Biochemist: This site on a Streptomyces thioesterase domain-containing protein mixes hydrophobic strand residues with polar, arginine-bearing loops. How can a minibinder cover the greasy surface while satisfying the polar groups beside it?

The target is: MTTTAAPPRLEHACEVALRPNDFDWAGHLNNSVYVQLLETGRWEWGRAHGGDLSEGTPVAVVLQLQLDYLKAVDWDPVGRLVVRTSLVEQTAYSFTLAQDVERADGTAVARGRVRLGLVDRDTKRIRRADLHALLNLPEGDR

The starting binder is: SQAEQNRRLAEQMLEEIIERYGDDLSPEVLDLYRAMLEQVRSGMPASDVADLLDEVAMIAEELAR

Predicted starting complex, target first:
């Protein structure tokens, strides 16, 4: 069985600032910080499309995270990274975001795929991955 | 019936995932799988169970890699 990925859609680019504490003694960005940057990118992705992944109901829960570290990032006091997030797959109970962490010039330094489910905040029950319920999508994006 | 078969299979697969992989899963993911199992056991509509079964099968395949 061949899995065919959908074309990327609902793209958002989020500029993120880095802190000196995010770097190790050799001046390289700590690998654990990338996970935090991806999370920030997902929150901003949700807001950019009219939703709230972290404080709304339903809330999004990460079911699986795959992350490739492609290039080291050195400390630069004026440097910023970009987290680019797009929707690449949806099933009845999950959706998958592709997330790249990029330098300002567009060079990918890390690449992730994040599968998420939707959960009712109060009851903890899983809900269908209905993007219209989660995001404020225009009629034609169905 | 197909609905009863789907429900039994979804329960069995979720029980196996939790038993086999539960110590390796994050608390949040483990709690979600337990919540799914409770929903299936507590009368989740048959069409929802059928669709959830597809998701559970995908989860099991990925964990088995």
């Amino acid at each position: 069985m061949t899995t065919t990925a959908a074309p990327p859609r609902l793209e958002h680019a989020c500029e993120v600032a880095l802190r000196p504490n995010d770097f190790d003694w050799a001046g390289h960005l700590n690998n654990s910080v990338y996970v935090q940057l991806l999370e920030t990118g997902r929150w901003e992705w949700g807001r950019a499309h009219g939703g709230d992944l972290s404080e709304g109901t339903p809330v999004a829960v990460v079911l699986q995270l795959q992350l490739d570290y492609l290039k080291a990032v050195d400390w630069d006091p004026v440097g910023r990274l970009v987290v680019r997030t797009s929707l690449v797959e949806q099933t009845a109970y999950s959706f998958t975001l592709a997330q790249d962490v990029e330098r300002a010039d567009g060079t990918a330094v890390a690449r992730g795929r994040v599968r998420l489910g939707l959960v009712d905040r109060d009851t903890k029950r899983i809900r269908r991955a209905d993007l219209h319920a989660l995001l404020n999508l225009p009629e034609g994006d169905r | 019936s197909q609905a009863e078969q789907n429900r039994r299979l979804a329960e069995q697969m979720l029980e196996e995932i939790i038993e086999r992989y539960g110590d390796d899963l994050s608390p949040e993911v483990l709690d979600l799988y337990r919540a799914m199992l409770e929903q299936v056991r507590s009368g989740m509509p048959a069409s929802d169970v059928a669709d959830l079964l597809d998701e559970v099968a995908m989860i099991a395949e990925e964990l088995a890699r």

Structural biologist: It approaches with its second and third helices. All structures and outcomes here are computed predictions, not measurements, and real binding may differ. Each trial modifies the best design so far, the incumbent.

Biochemist: The first trial makes the binder swaps Val29Phe/Glu55Trp/Met58Tyr. What happens?

Structural biologist: On helix 2, Val29 grazes target Val62 and Leu63. On helix 3, Glu55 hydrogen-bonds to target Thr91 and Ser94 and rests against Tyr93, while Met58 meets target Arg115. The trio is predicted to weaken binding greatly, leaving no reliable placement. Crowding or lost hydrogen bonds could be responsible.

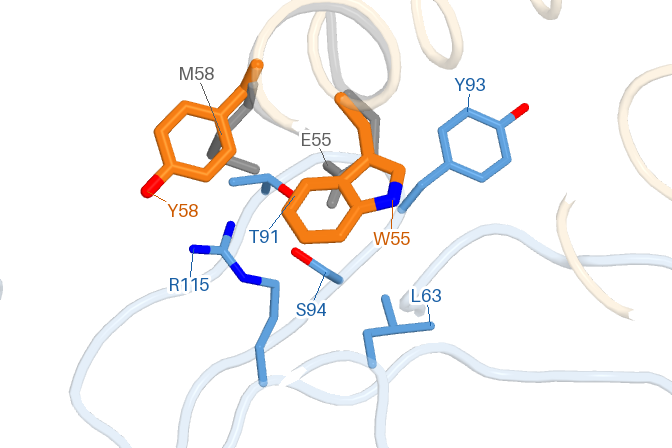
Glu55Trp/Met58Tyr is overlaid on the incumbent's pose, with old side chains gray, new ones orange, and target Leu63, Thr91, Tyr93, Ser94 and Arg115 blue. Here and below, any dashes link polar atoms that lie close in one sampled model; some don't hold up in repeat predictions, and the text doesn't count them.

Biochemist: What about Ala35Arg/Met44Gly/Met58Asp?

Structural biologist: Ala35 on helix 2 brushes target Lys124, loop residue Met44 brushes target Tyr93, and Met58 lies against target Arg115. Predicted binding weakens sharply, and no dependable complex emerges to show which swap matters.

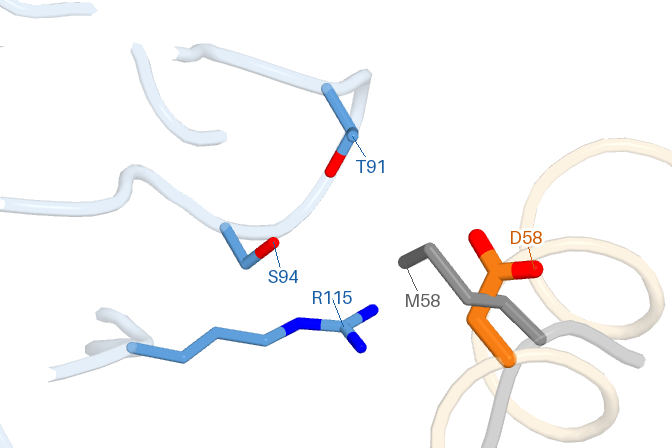
Met58Asp is shown with target Thr91, Ser94 and Arg115.

Biochemist: And Val29Ile/Leu37Val/Ser42Asn, all on helix 2?

Structural biologist: Val29 skims target Val62 and Leu63, Ser42 skims target Arg125, and Leu37 has no consistent partner. Predicted binding is essentially unchanged. Ile29 keeps the same light contacts and the other two make no lasting ones, suggesting tolerant, peripheral positions. The starting design stays.

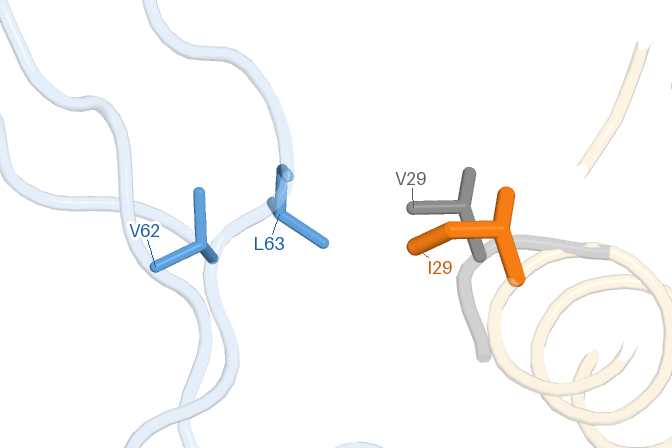
Val29Ile appears beside target Val62 and Leu63.

Biochemist: What does Glu55Ile do alone?

Structural biologist: Glu55 hydrogen-bonds to the target loop at Thr91 and Ser94. The swap is predicted to weaken binding severely, with no trustworthy pose. Isoleucine's side chain cannot hydrogen-bond, so it probably leaves the loop's polar groups unsatisfied.

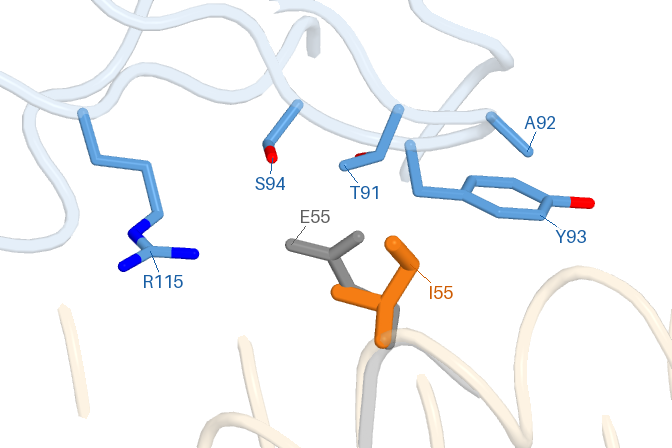
Glu55Ile is overlaid on the incumbent's pose near target Thr91, Tyr93 and Ser94.

Biochemist: How does Asp48Thr fare?

Structural biologist: Asp48, on helix 3, forms a salt bridge with target Arg128. Much weaker binding is predicted, and the binder's position becomes uncertain. A neutral hydroxyl apparently cannot stand in for the carboxylate.

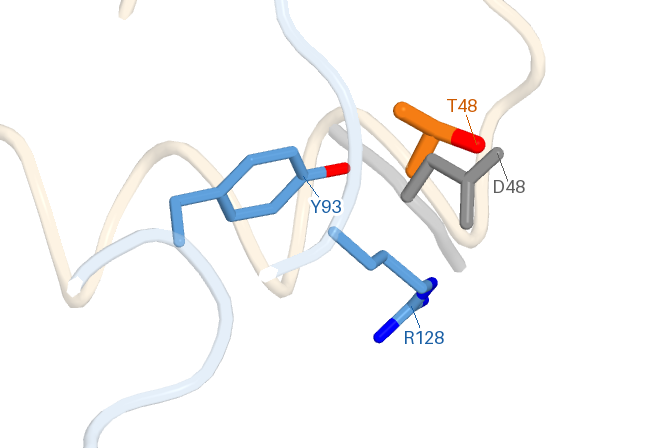
Asp48Thr is shown with target Tyr93 and Arg128.

Biochemist: And Gln39Glu?

Structural biologist: Gln39, on helix 2, lies along target Arg125 and hydrogen-bonds to the backbone of Ile126. The swap is predicted to weaken binding. Glutamate keeps both interactions, so the contacts don't explain the loss. Perhaps this spot prefers a neutral amide, which can both donate and accept hydrogen bonds.

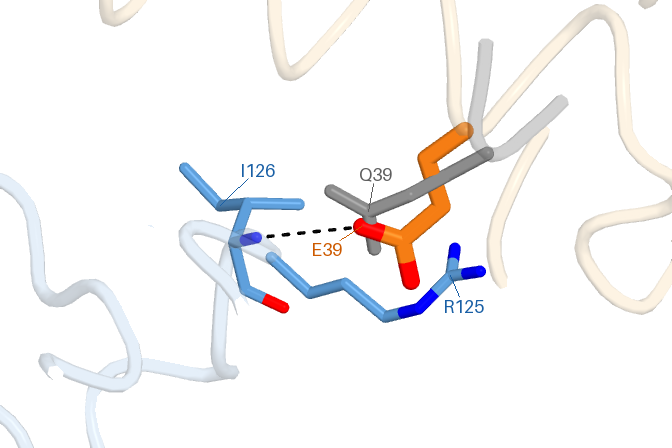
Gln39Glu appears with target Arg125 and Ile126.

Biochemist: What comes of Leu32Ile/Met36Tyr/Met44Trp?

Structural biologist: From helix 2, Leu32 nestles against target Leu63, Val119 and Ile126, and Met36 also meets that isoleucine. Met44 grazes target Tyr93. Together the swaps are predicted to weaken binding greatly, with no convincing arrangement. Altered branching or added bulk may spoil the hydrophobic fit, but the effects can't be separated.

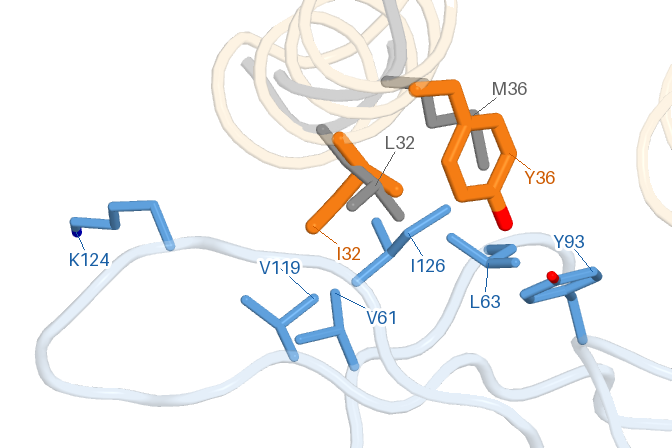
Leu32Ile/Met36Tyr is shown with target Leu63, Tyr93, Val119 and Ile126.

Biochemist: And Gln5Arg/Leu32Met/Ser42Asp?

Structural biologist: Gln5 on helix 1 has no regular target contact, Leu32 occupies that hydrophobic patch, and Ser42 brushes target Arg125. Modelled binding stays about level. Met32 keeps leucine's partners and adds target Gly117, while the other positions behave as before. The patch seems to accept another hydrophobic shape, but the incumbent remains.

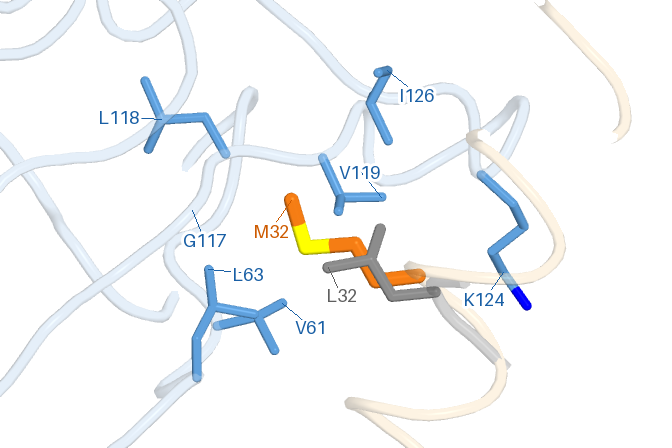
Leu32Met appears among target Leu63, Gly117, Val119 and Ile126.

Biochemist: What happens with Asp51Pro?

Structural biologist: Asp51, on helix 3, touches target Ala92, Tyr93 and Arg128, forming a salt bridge with the arginine. Proline is predicted to weaken binding. It retains only the Tyr93 contact, although new backbone hydrogen bonds link binder Ser47 to target Arg128 and binder Asp48 to target Tyr93. These may partly offset the missing charge.

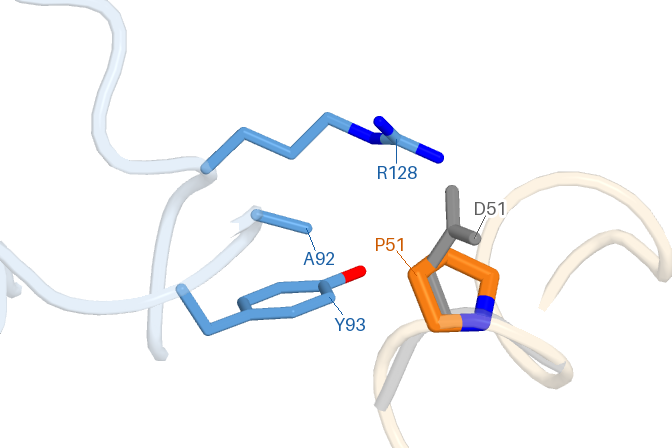
Asp51Pro is shown with target Ala92, Tyr93 and Arg128.

Biochemist: And Asp51Met?

Structural biologist: This replaces the same partner of target Arg128. Predicted binding weakens drastically, and no reliable pose remains. With proline, it suggests that the negative charge matters here and a greasy side chain is no substitute.

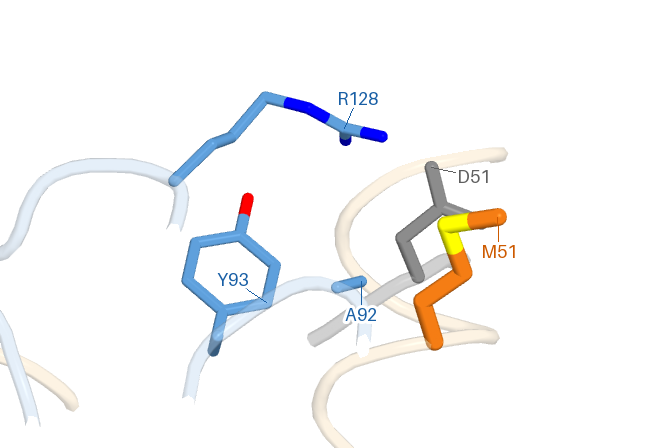
Asp51Met appears beside target Ala92, Tyr93 and Arg128.

Biochemist: What does Glu55Asp do?

Structural biologist: Glu55 bonds to target Thr91 and Ser94 while leaning on Tyr93. The swap is predicted to strengthen binding, giving a new incumbent. Asp55 keeps the Thr91 bond and Tyr93 contact, and hydrogen-bonds to the backbone of Tyr93 and Ser94, though binder Asp51 loses touch with Tyr93. The shorter side chain probably seats its carboxylate better against the loop.

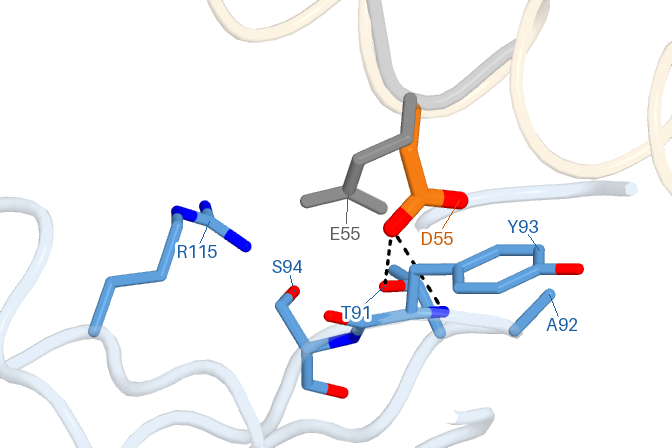
Glu55Asp is shown with target Thr91, Ala92, Tyr93 and Ser94.

Biochemist: How about Val29Leu/Ala35Asp/Ser47His?

Structural biologist: All three make glancing contacts: Val29 with target Val62 and Leu63, Ala35 with target Lys124, and Ser47, on helix 3, with target Arg128. The combination is predicted to weaken binding. Leu29 settles against target Leu63, the other two remain marginal, and helix 3 gains contacts. However, binder Glu28 and Leu32 lose target Val61 and Leu63 respectively, and Gln39 loses its bond to the target backbone. Helix 2 may be nudged out of position.

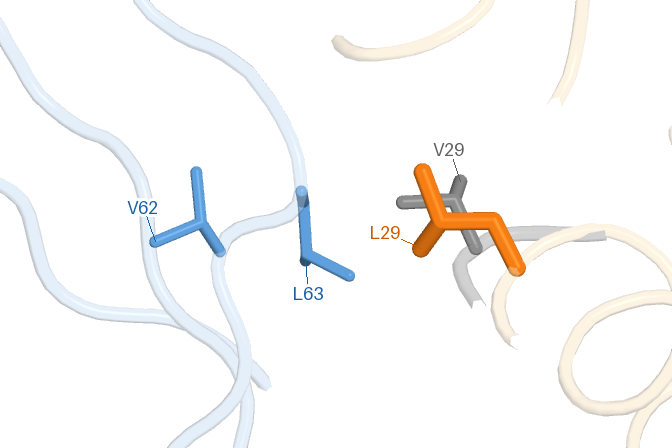
Val29Leu appears with target Val62 and Leu63.

Biochemist: And Gln39Arg?

Structural biologist: The glutamine adjoins target Arg125 and bonds to the Ile126 backbone. Arginine is predicted to weaken binding greatly, leaving the placement unresolved. Its length and positive charge may be unwelcome beside Arg125. Since glutamate also loses ground, the neutral amide seems preferable to either charge.

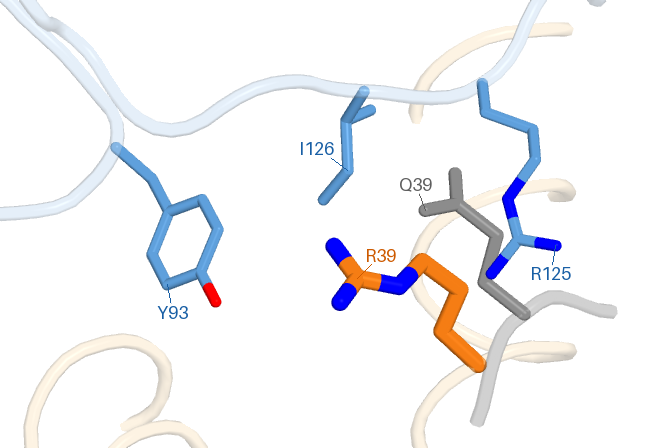
Gln39Arg is shown with target Tyr93, Arg125 and Ile126.

Biochemist: What about Leu52Gly?

Structural biologist: Leu52, on helix 3, presses against target Tyr93. Far weaker binding is predicted, without a credible complex. Glycine removes the hydrophobic side chain and tends to loosen helices, and either could contribute.

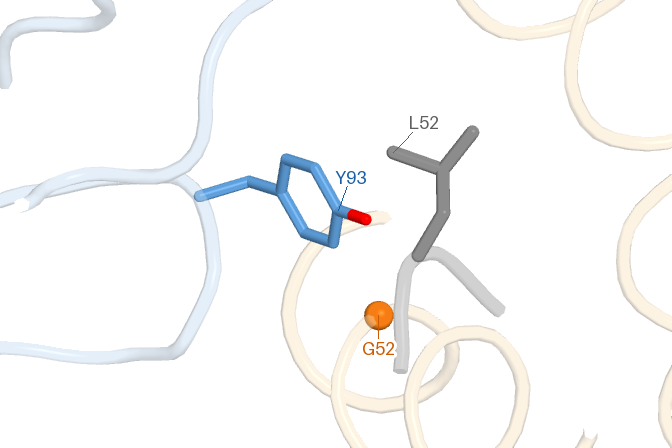
Leu52Gly appears beside target Tyr93.

Biochemist: And Met58Gln?

Structural biologist: Met58 rests along target Arg115. Predicted binding hardly changes, so the incumbent stands. Glutamine makes the same contact, and binder Asp51 regains target Tyr93. A long, flexible side chain appears sufficient, even a polar one.

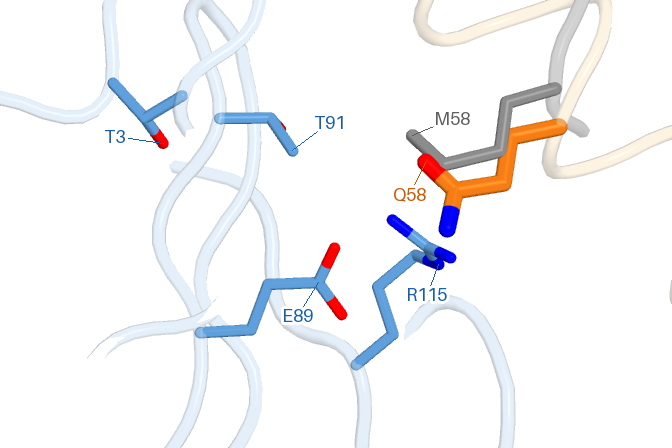
Met58Gln is shown with target Glu89, Thr91 and Arg115.

Biochemist: How does Leu32Phe fare?

Structural biologist: Leu32 sits against target Leu63, Val119 and Ile126. Phenylalanine is predicted to strengthen binding greatly and joins Asp55 in the incumbent. It keeps those partners and reaches target Gly117. Binder Val29 now rests on target Leu63 and Asp55 bonds to the backbone of target Ala92, although Glu28 loses target Val61. Glycine has no side chain, so it plausibly leaves room for a ring. Methionine also reaches it, without a gain in its combined trial, so the ring's broad, rigid shape may matter more than reach.

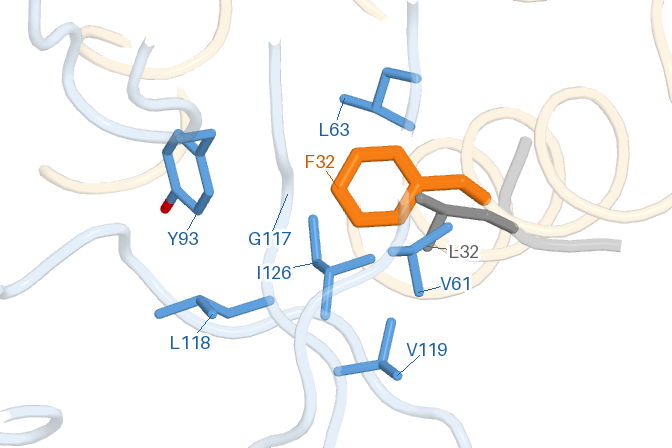
Leu32Phe appears among target Leu63, Gly117, Val119 and Ile126.

Biochemist: What about Leu25Ile/Val29Ala/Ile59Val?

Structural biologist: Val29 now contacts target Leu63, while Leu25 in a loop and Ile59 on helix 3 lack stable target partners. The set is predicted to strengthen binding, and all three swaps are kept. Ala29 still meets Leu63, Ile25 remains unengaged, Val59 grazes target Arg115, and binder Met36 gains target Tyr93. Smaller side chains may let the helices settle closer, but no single swap can take the credit.

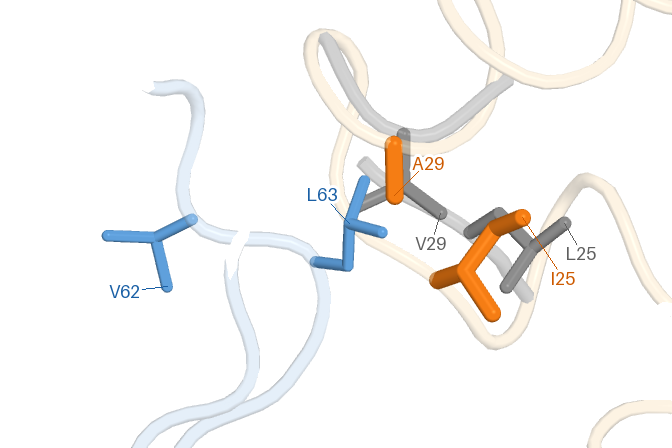
Val29Ala/Leu25Ile is shown with target Val62 and Leu63.

Biochemist: Which design is best overall?

Structural biologist: That incumbent, carrying Leu25Ile/Val29Ala/Leu32Phe/Glu55Asp/Ile59Val. It is predicted to bind far more strongly than the start, with a confidently modelled interface.

Its sequence is: SQAEQNRRLAEQMLEEIIERYGDDISPEALDFYRAMLEQVRSGMPASDVADLLDDVAMVAEELAR

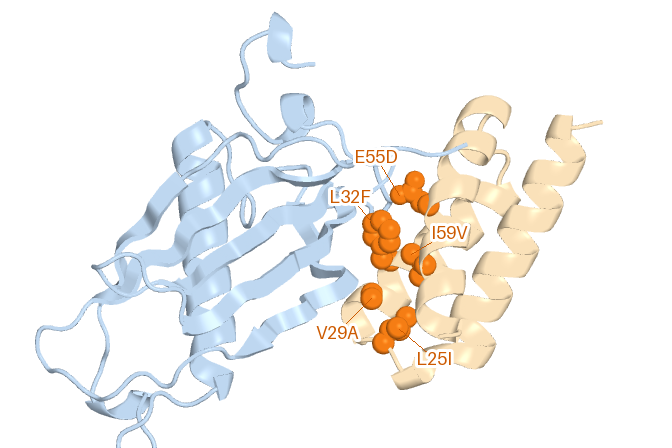
The whole final complex shows the target in pale blue and the binder in pale orange, with side chains that differ from the start as orange spheres.

Biochemist: So what does this target want from a binder?

Structural biologist: On helix 2, the predictions favor phenylalanine at 32 over target Leu63, Gly117, Val119 and Ile126, supported by Met36 against target Tyr93 and Ile126. Small, nonpolar alanine suffices at 29, and neutral glutamine at 39 suits the target's Ile126 backbone.

On helix 3, they favor aspartates at 48 and 51 for target Arg128, hydrophobic Leu52 against target Tyr93, and a short carboxylate at 55 for target Thr91 and the neighboring backbone. Target Arg115 pairs with binder Glu62 and accepts methionine or glutamine at 58.

They disfavor removing the carboxylates at 48, 51 or 55, putting either charge at 39, or cutting 52 down to glycine. Large aromatics at 29, 36, 44, 55 and 58 also deserve caution, though that evidence comes only from combined swaps.